# A nanobody against a RusA endonuclease

Our target is a RusA family crossover junction endodeoxyribonuclease from Oxalobacteraceae. Enzymes of this family cut four-way DNA junctions.

The target's sequence: MITLTLPIPPTINHYYGQRPRGGQYIKPAGIAFRVAVAEIVAAAQVEPLLGRVSLFAAIHPADRRRQDIDNRAKSLQDALTAAGVWLDDEQIDELHLVRREVVRRGLVRIVITEMKEAA

The starting nanobody: QVQLVESGGGLVQAGGSLRLSCAASGFTFGIGAMAWYRQAPGKEREWVAAITSRTGATRYADSVKGRFTISRDNAKNTVYLQMNSLKPEDTAVYYCNVVTDLPSGYTRDYWGQGTQVTVSA

Co-folded model of the target and the binder:
């Protein structure tokens, strides 16, 4: 079981941009989030999970404005993949998203569980 | 009966190469991922490289990037670790790890007995 507190993920539209010729690029907010997640994962000495995983994410918004709960999920998953928490986000079989109370500047608390059979 | 057969370890001079193999047999469920770990004397076991069977995605520990290559023969359920530019710091027992998906949606992992790699200066 891995438990991390991360900065609030940007919405997917603030994470990725679209080139005029086609193709994606990562916006400054996305780059900043990827770097922050990578540093937190490295400090926690997390080795890649190889099996099926459950991702629980408690999203604490920065303010009371209305926001779709799922607009940050892809950014979160992509940053965790880039940080090497798993090999491929297809390993995620369960995704649990919950909205929690507002926190100054926002954050997300995640719990990642490998779906292993008990010994 | 599940079996993991590791081979290819040995003694090699610094700068040399070795190829480790781990053949997996006896699995009744699909293999989801295969990996190599290593443990040096007095140290904790550490992850080295992994490959997913579903997409072929690979990942490497920073200490081995550019020197080691993991690959898989899907027909044989065999994972390989090509180790180039070996250093004395790579000296360890190397363990094969196989992770299967169960019909329950859960996973189970299996470990080989390990193969010794010794890199002399």
């Amino acid at each position: 079981m891995i438990t991390l507190t991360l900065p609030i993920p940007p919405t997917i539209n603030h994470y990725y941009g679209q080139r005029p010729r086609g193709g994606q690029y990562i916006k400054p907010a996305g780059i900043a989030f990827r770097v922050a997640v990578a540093e937190i994962v490295a400090a926690a000495q997390v080795e890649p999970l190889l099996g099926r995983v459950s991702l629980f994410a408690a999203i604490h918004p920065a303010d009371r404005r209305r926001q779709d709960i799922d607009n940050r999920a892809k950014s979160l998953q992509d940053a965790l993949t880039a940080a090497g928490v798993w090999l491929d986000d297809e390993q995620i079989d369960e995704l649990h998203l919950v909205r929690r109370e507002v926190v100054r500047r926002g954050l997300v608390r995640i719990v990642i569980t490998e779906m292993k059979e008990a010994a | 009966q599940v079996q993991l057969v590791e081979s290819g370890g040995g003694l090699v001079q610094a700068g040399g190469s070795l190829r480790l193999s781990c053949a997996a047999s006896g699995f009744t469920f699909g293999i989801g991922a295969m990996a190599w770990y290593r443990q040096a004397p007095g140290k904790e076991r550490e992850w080295v490289a992994a490959i997913t069977s579903r997409t072929g995605a690979t990942r490497y520990a920073d200490s081995v990037k550019g020197r080691f290559t993991i690959s898989r023969d899907n027909a044989k359920n065999t994972v390989y670790l090509q180790m180039n530019s070996l250093k004395p710091e790579d000296t360890a027992v190397y363990y094969c790890n196989v992770v299967t998906d169960l019909p329950s949606g859960y996973t189970r992992d299996y470990w080989g007995q390990g193969t010794q790699v010794t890199v002399s200066a």

We number each chain sequentially, without an antibody scheme. The site is mostly loops: the target presents hydrophobic L50 and L87, acidic D88 and E90, basic R52, and a C-terminal stretch from E114 to E117.

The binder's CDR2 lies over target L87 and the neighboring acids, while CDR3 reaches target L50 and follows the C-terminal stretch. From the binder's framework, W47 rests on target E47 and P48.

Every structure and binding effect here is a computer prediction, not a measurement. Each candidate comes from the best design so far, the template, and mutated positions always belong to the binder.

## The CDR2 face and the leucines

We begin with R to Y at position 54, R to Q at 59 and L to N at 102. This candidate is far inferior by the score. In the template, R54 forms a salt bridge with target E90, R59 hydrogen-bonds to the backbone of target T81, and L102 touches target E117. Losing two positive charges near an acidic patch may be costly, but the candidate cannot be placed reliably, so its contacts are unknown.

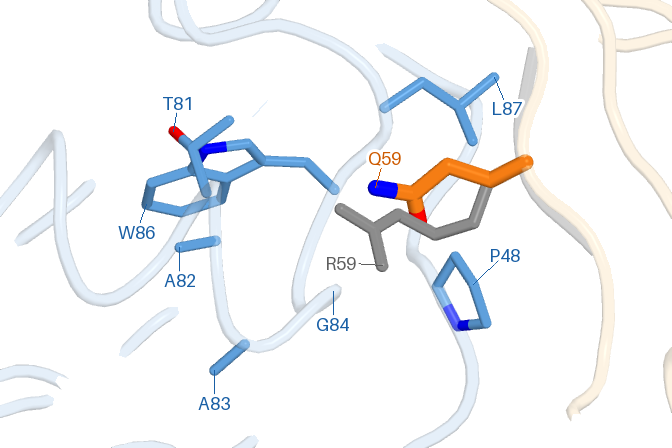
R to Q at 59, overlaid on the template's pose near target T81, G84 and L87, with the old side chain gray, the new orange and the target blue. Each close-up shows one of several predicted models, with close polar atoms joined by dashes; only those that persist from model to model count as bonds in the text.

Next come A to I at position 50, T to R at 55 and V to Y at 99, together expected to hurt badly. The original residues meet target L87, D88 and L50, respectively. Every replacement is larger, so crowding is plausible, though there is no dependable model to show it.

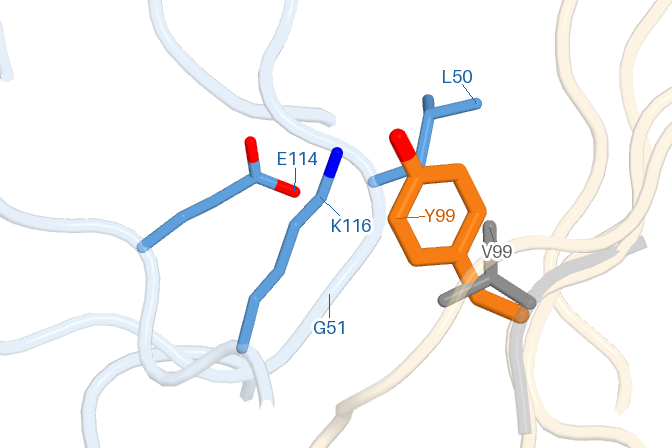
V to Y at 99, overlaid on the template's pose near target L50, G51 and E114.

## CDR3 and the C-terminal stretch

Now take Y to K at position 106. It is superior by the score and becomes the template. Lysine lies against target M115, K116 and E117, as tyrosine did. Nearby, binder T107 trades packing on target R52 for a hydrogen bond to its backbone, and binder D109 loses its salt bridge to target K116. Perhaps a positive charge suits the neighborhood of target E117, although the lysine forms no salt bridge.

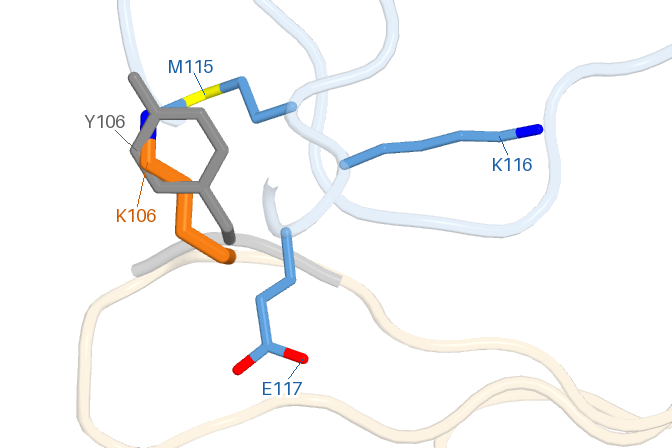
Y to K at 106, beside target M115, K116 and E117.

With K106 in place, we try A to V at position 57, G to L at 105 and T to A at 107. The result is far inferior, with no trustworthy placement. The first two positions only graze the target, whereas T107 pairs its backbone with target M115 and E117 and bonds to the backbone of target R52. Losing its hydroxyl could matter, as could losing glycine's flexibility.

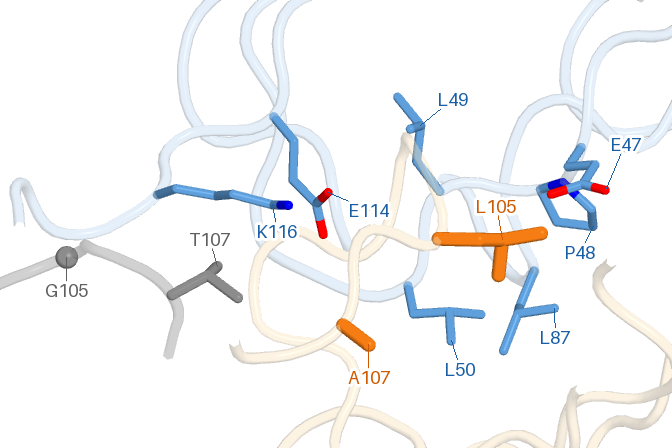
T to A at 107 and G to L at 105, overlaid on the template's pose, with target L50, E114 and K116.

A to P at position 35, T to P at 52 and T to V at 107 are expected to hurt severely. Binder A35 brushes target L50 and binder T52 rests on target L87; their replacements' contacts are uncertain. Prolines can distort strands, and valine keeps threonine's shape without its hydroxyl, so we have several suspects.

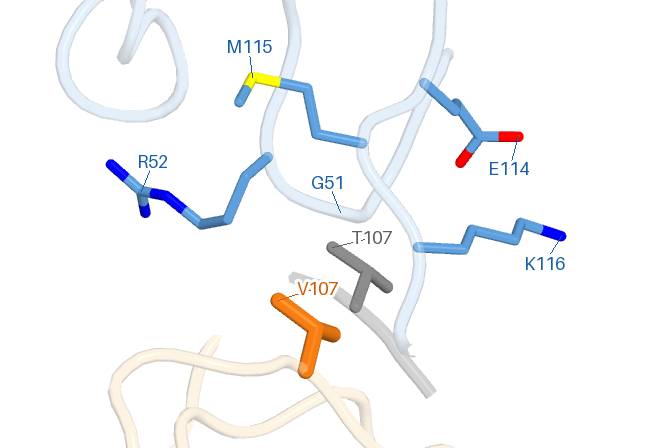
T to V at 107, near target G51, R52 and M115.

What about T to K at position 55, L to Q at 102 and T to A at 107? By the score, this is far inferior. The template's T55 hydrogen-bonds to target D88, and its L102 and T107 hold the C-terminal stretch. Both loops change at once and no convincing complex emerges, so we cannot divide the blame.

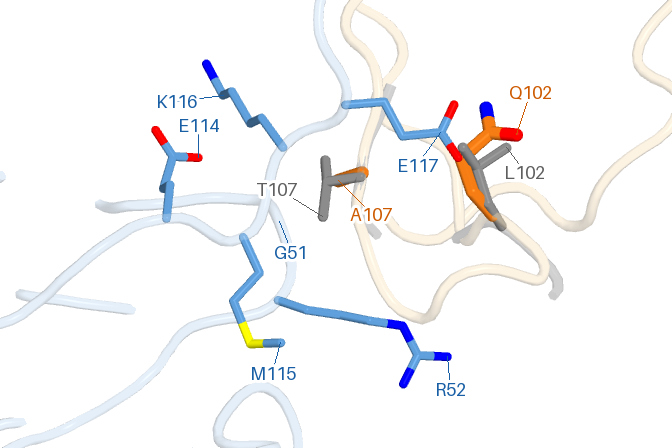
T to A at 107 and L to Q at 102, near target R52, M115 and E117.

## Around target L50 and L87

V to F at position 99, alone, is expected to hurt greatly. Valine sits against target L50, and with phenylalanine the binder finds no clear docking position. Both are hydrophobic, so size is the likely problem: the space seems too tight for a ring.

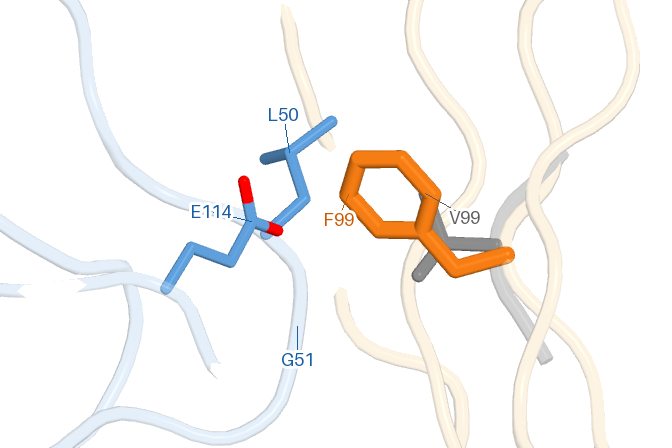
V to F at 99, overlaid on the template's pose near target L50, G51 and E114.

Combining A to L at position 33, R to H at 54 and T to D at 107 gives a far inferior candidate. Binder A33 lies at the edge of both target leucines, while R54 bonds to target E90 and the backbone of target L50. The new arrangement is unresolved, but histidine has less reach and charge than arginine, and aspartate might repel target E114.

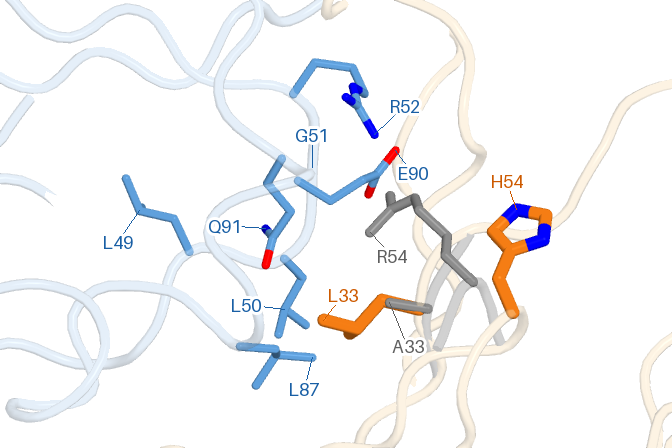
R to H at 54 and A to L at 33, overlaid on the template's pose near target L50, L87 and E90.

We turn to R to S at position 59, which the score rates far inferior. In this template, the arginine lies along target G84 and L87 and hydrogen-bonds to the backbone of target A82. Serine is probably too short for either job, and the prediction no longer settles on a pose.

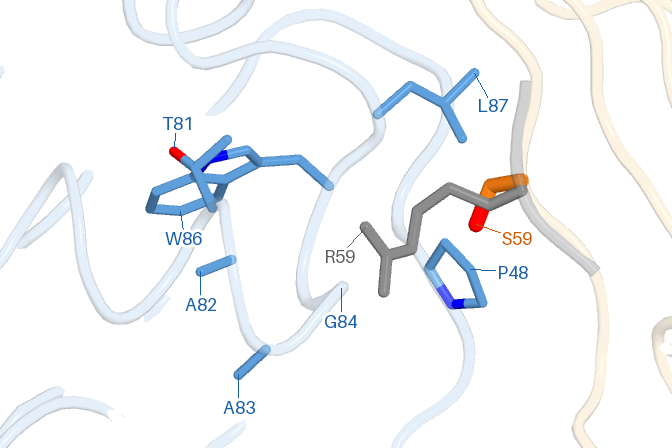
R to S at 59, overlaid on the template's pose near target A82, G84 and L87.

I to S at position 51, R to G at 59 and T to R at 107 are together expected to hurt heavily. Binder I51 hardly reaches target L87 but may support the nanobody's core. We have no reliable complex, though after the serine result, losing R59 could be explanation enough.

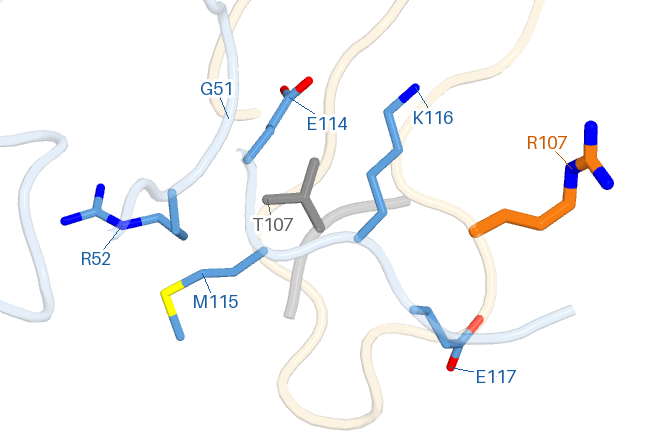
T to R at 107, overlaid on the template's pose near target R52, M115 and K116.

## Binder positions 106 and 52

Consider R to N at position 54, K back to Y at 106 and T to A at 107. This set is far inferior by the score. It removes the charge that pairs with target E90, undoes the earlier gain and drops a hydroxyl near target R52. Any of these may contribute; the new contacts cannot be assigned.

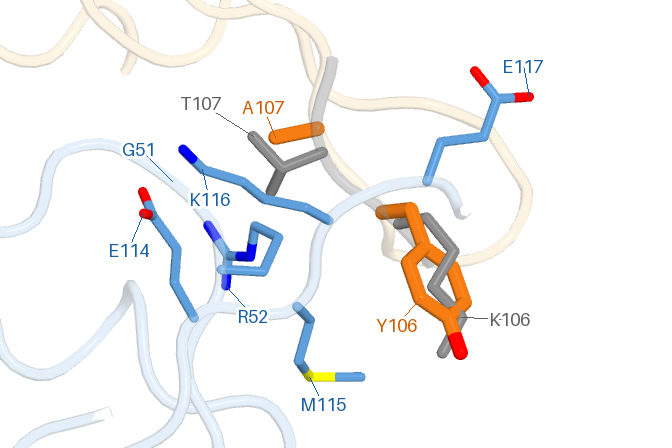
T to A at 107 and K to Y at 106, near target M115, K116 and E117.

On its own, K to H at position 106 is expected to hurt. Histidine touches the same target residues, M115, K116 and E117, so the contacts do not explain the drop. A preference for a flexible, charged chain over a ring would fit both histidine and tyrosine.

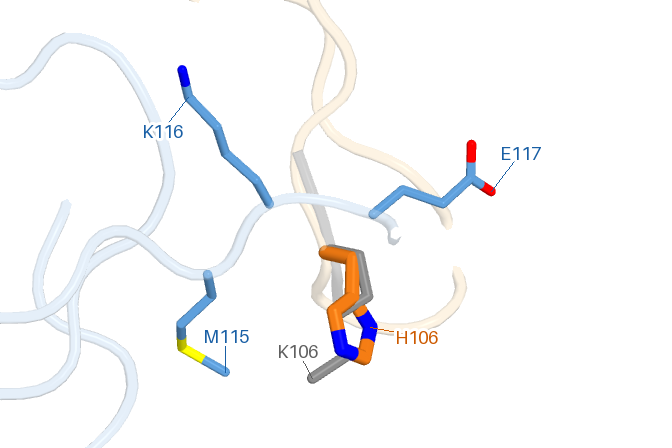
K to H at 106, beside target M115, K116 and E117.

Over in CDR2, T to S at position 52 is expected to help, and we carry it forward alongside K106. Serine still rests on target L87, with one methyl group fewer, while binder R54 loses its salt bridge to target E90. Nothing in these contacts accounts for the gain.

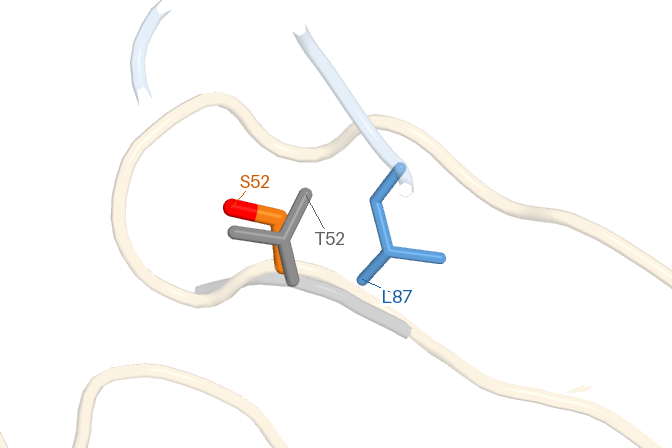
T to S at 52, beside target L87.

Then we have S back to T at position 52, D to Y at 101 and K back to Y at 106. The candidate is far inferior. Binder D101 had formed a salt bridge with target R52; now the nanobody docks differently, with its T52 on target L50, Y101 on target A42, and Y106 on target R34 and A38. Reversing both gains while removing that charge pair may undermine the original pose.

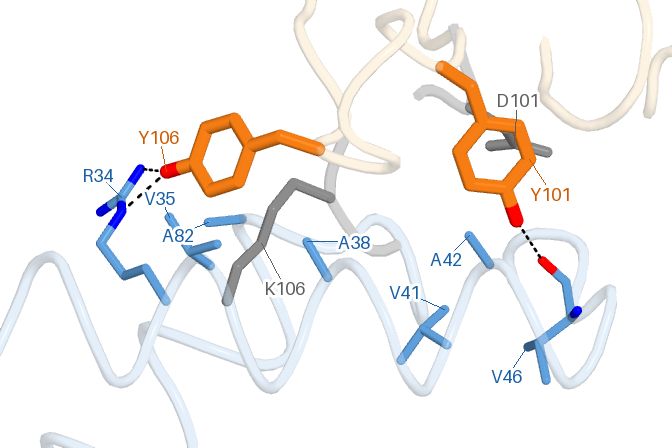
K to Y at 106 and D to Y at 101, with the template overlaid on the new pose near target R34, A38 and A42.

## Backbone pairing, target L50 and the acidic patch

T to R at position 107, this time alone, is expected to hurt considerably. Arginine lies against target G51 and R52, putting like charges together. The backbone pairing with target M115 and E117 disappears, as do hydrogen bonds from binder W47 and R54. Repulsion plausibly unsettles the wider interface.

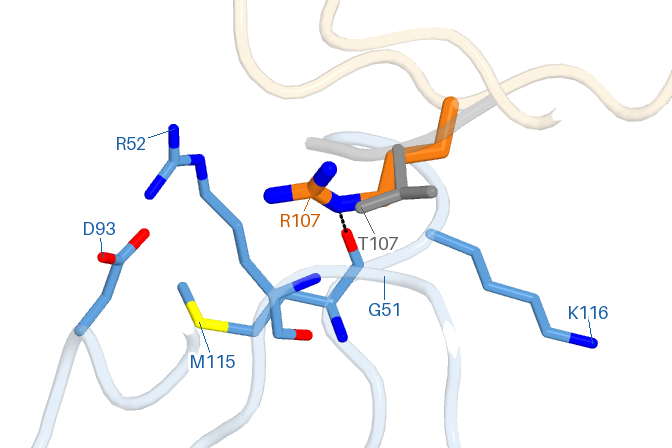
T to R at 107, near target G51, R52 and M115.

Now come S to N at position 52, A to S at 57 and T to Y at 107. This candidate is superior by the score and takes over as the template. Binder N52 stays on target L87 and adds a hydrogen bond to target E90, while S57 bonds to target D88. Binder Y107 preserves the backbone pairing, spreads across target G51, R52, M115 and K116, and hydrogen-bonds to target E114. The salt bridge from binder D109 to target K116 also returns. Neutral donors suit these carboxylates, but no single mutation can claim the credit.

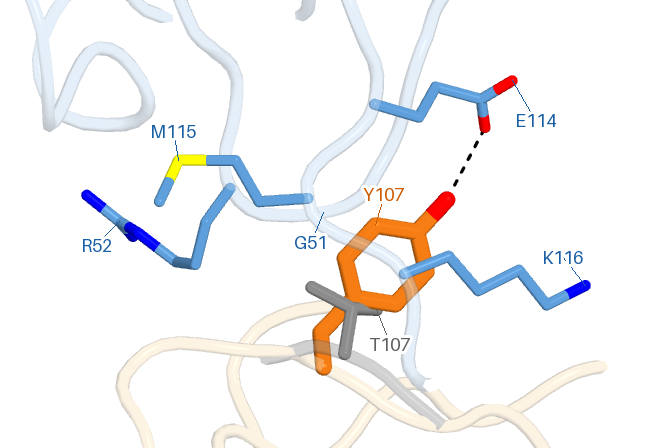
T to Y at 107, among target G51, R52, E114, M115 and K116.

On that template, V to R at position 99 is far inferior. Arginine still touches target L50 and even gains a salt bridge to target E114, but binder R59 loses its bond to the backbone of target A82. As with phenylalanine, we can infer that bulk here disturbs the fit.

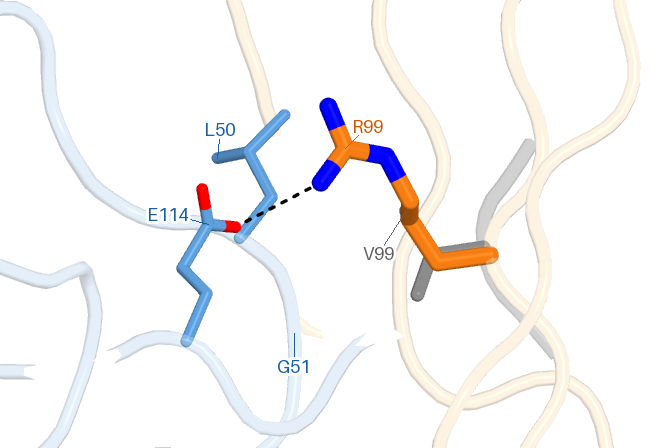
V to R at 99, near target L50, G51 and E114.

T to R at position 55 leaves the score essentially level, so the template keeps threonine. A hydrogen bond to target D88 gives way to salt bridges with target D88 and D89. Their benefit may be offset by the cost of desolvating and ordering a long side chain.

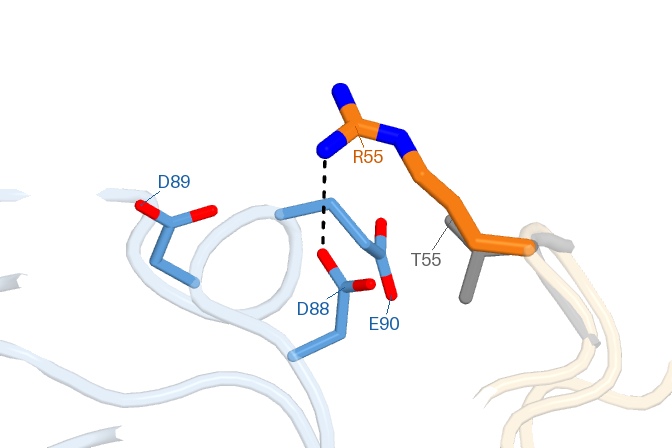
T to R at 55, beside target D88, D89 and E90.

## The whole interface

The best design carries N52, S57, K106 and Y107. It is far superior to the start by the score, and its interface is predicted with confidence.

Its sequence: QVQLVESGGGLVQAGGSLRLSCAASGFTFGIGAMAWYRQAPGKEREWVAAINSRTGSTRYADSVKGRFTISRDNAKNTVYLQMNSLKPEDTAVYYCNVVTDLPSGKYRDYWGQGTQVTVSA

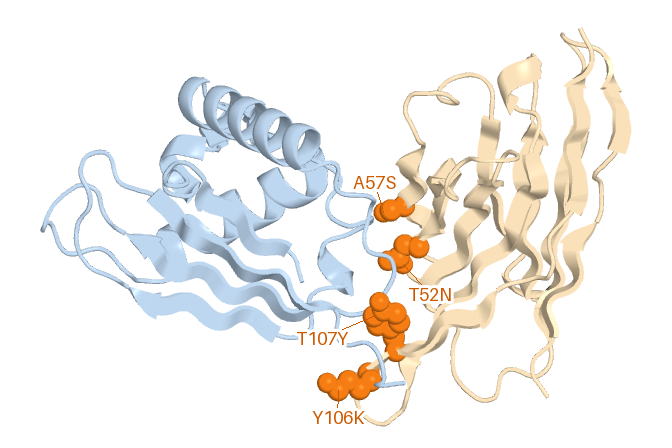
The final complex, with the target pale blue, the binder pale orange and side chains that differ from the start as orange spheres.

So what does this target want? Around its leucines, the predictions favor a compact valine at binder position 99, against target L50, and a long arginine at 59, reaching over target L87 to the backbone nearby. Single mutations support both.

Along the C-terminal stretch, they favor lysine at 106 and a residue at 107 that preserves backbone pairing with target M115 and E117. Tyrosine does so in the best design, together with small neutral donors at 52 and 57 facing target E90 and D88; those three are supported only as a group.

The predictions argue against bulk at 99, a short side chain at 59, tyrosine or histidine at 106, and arginine at 107 beside target R52. Nor do they reward salt bridges for their own sake: a new charge pair brings no expected gain at 55 and does not rescue a large side chain at 99.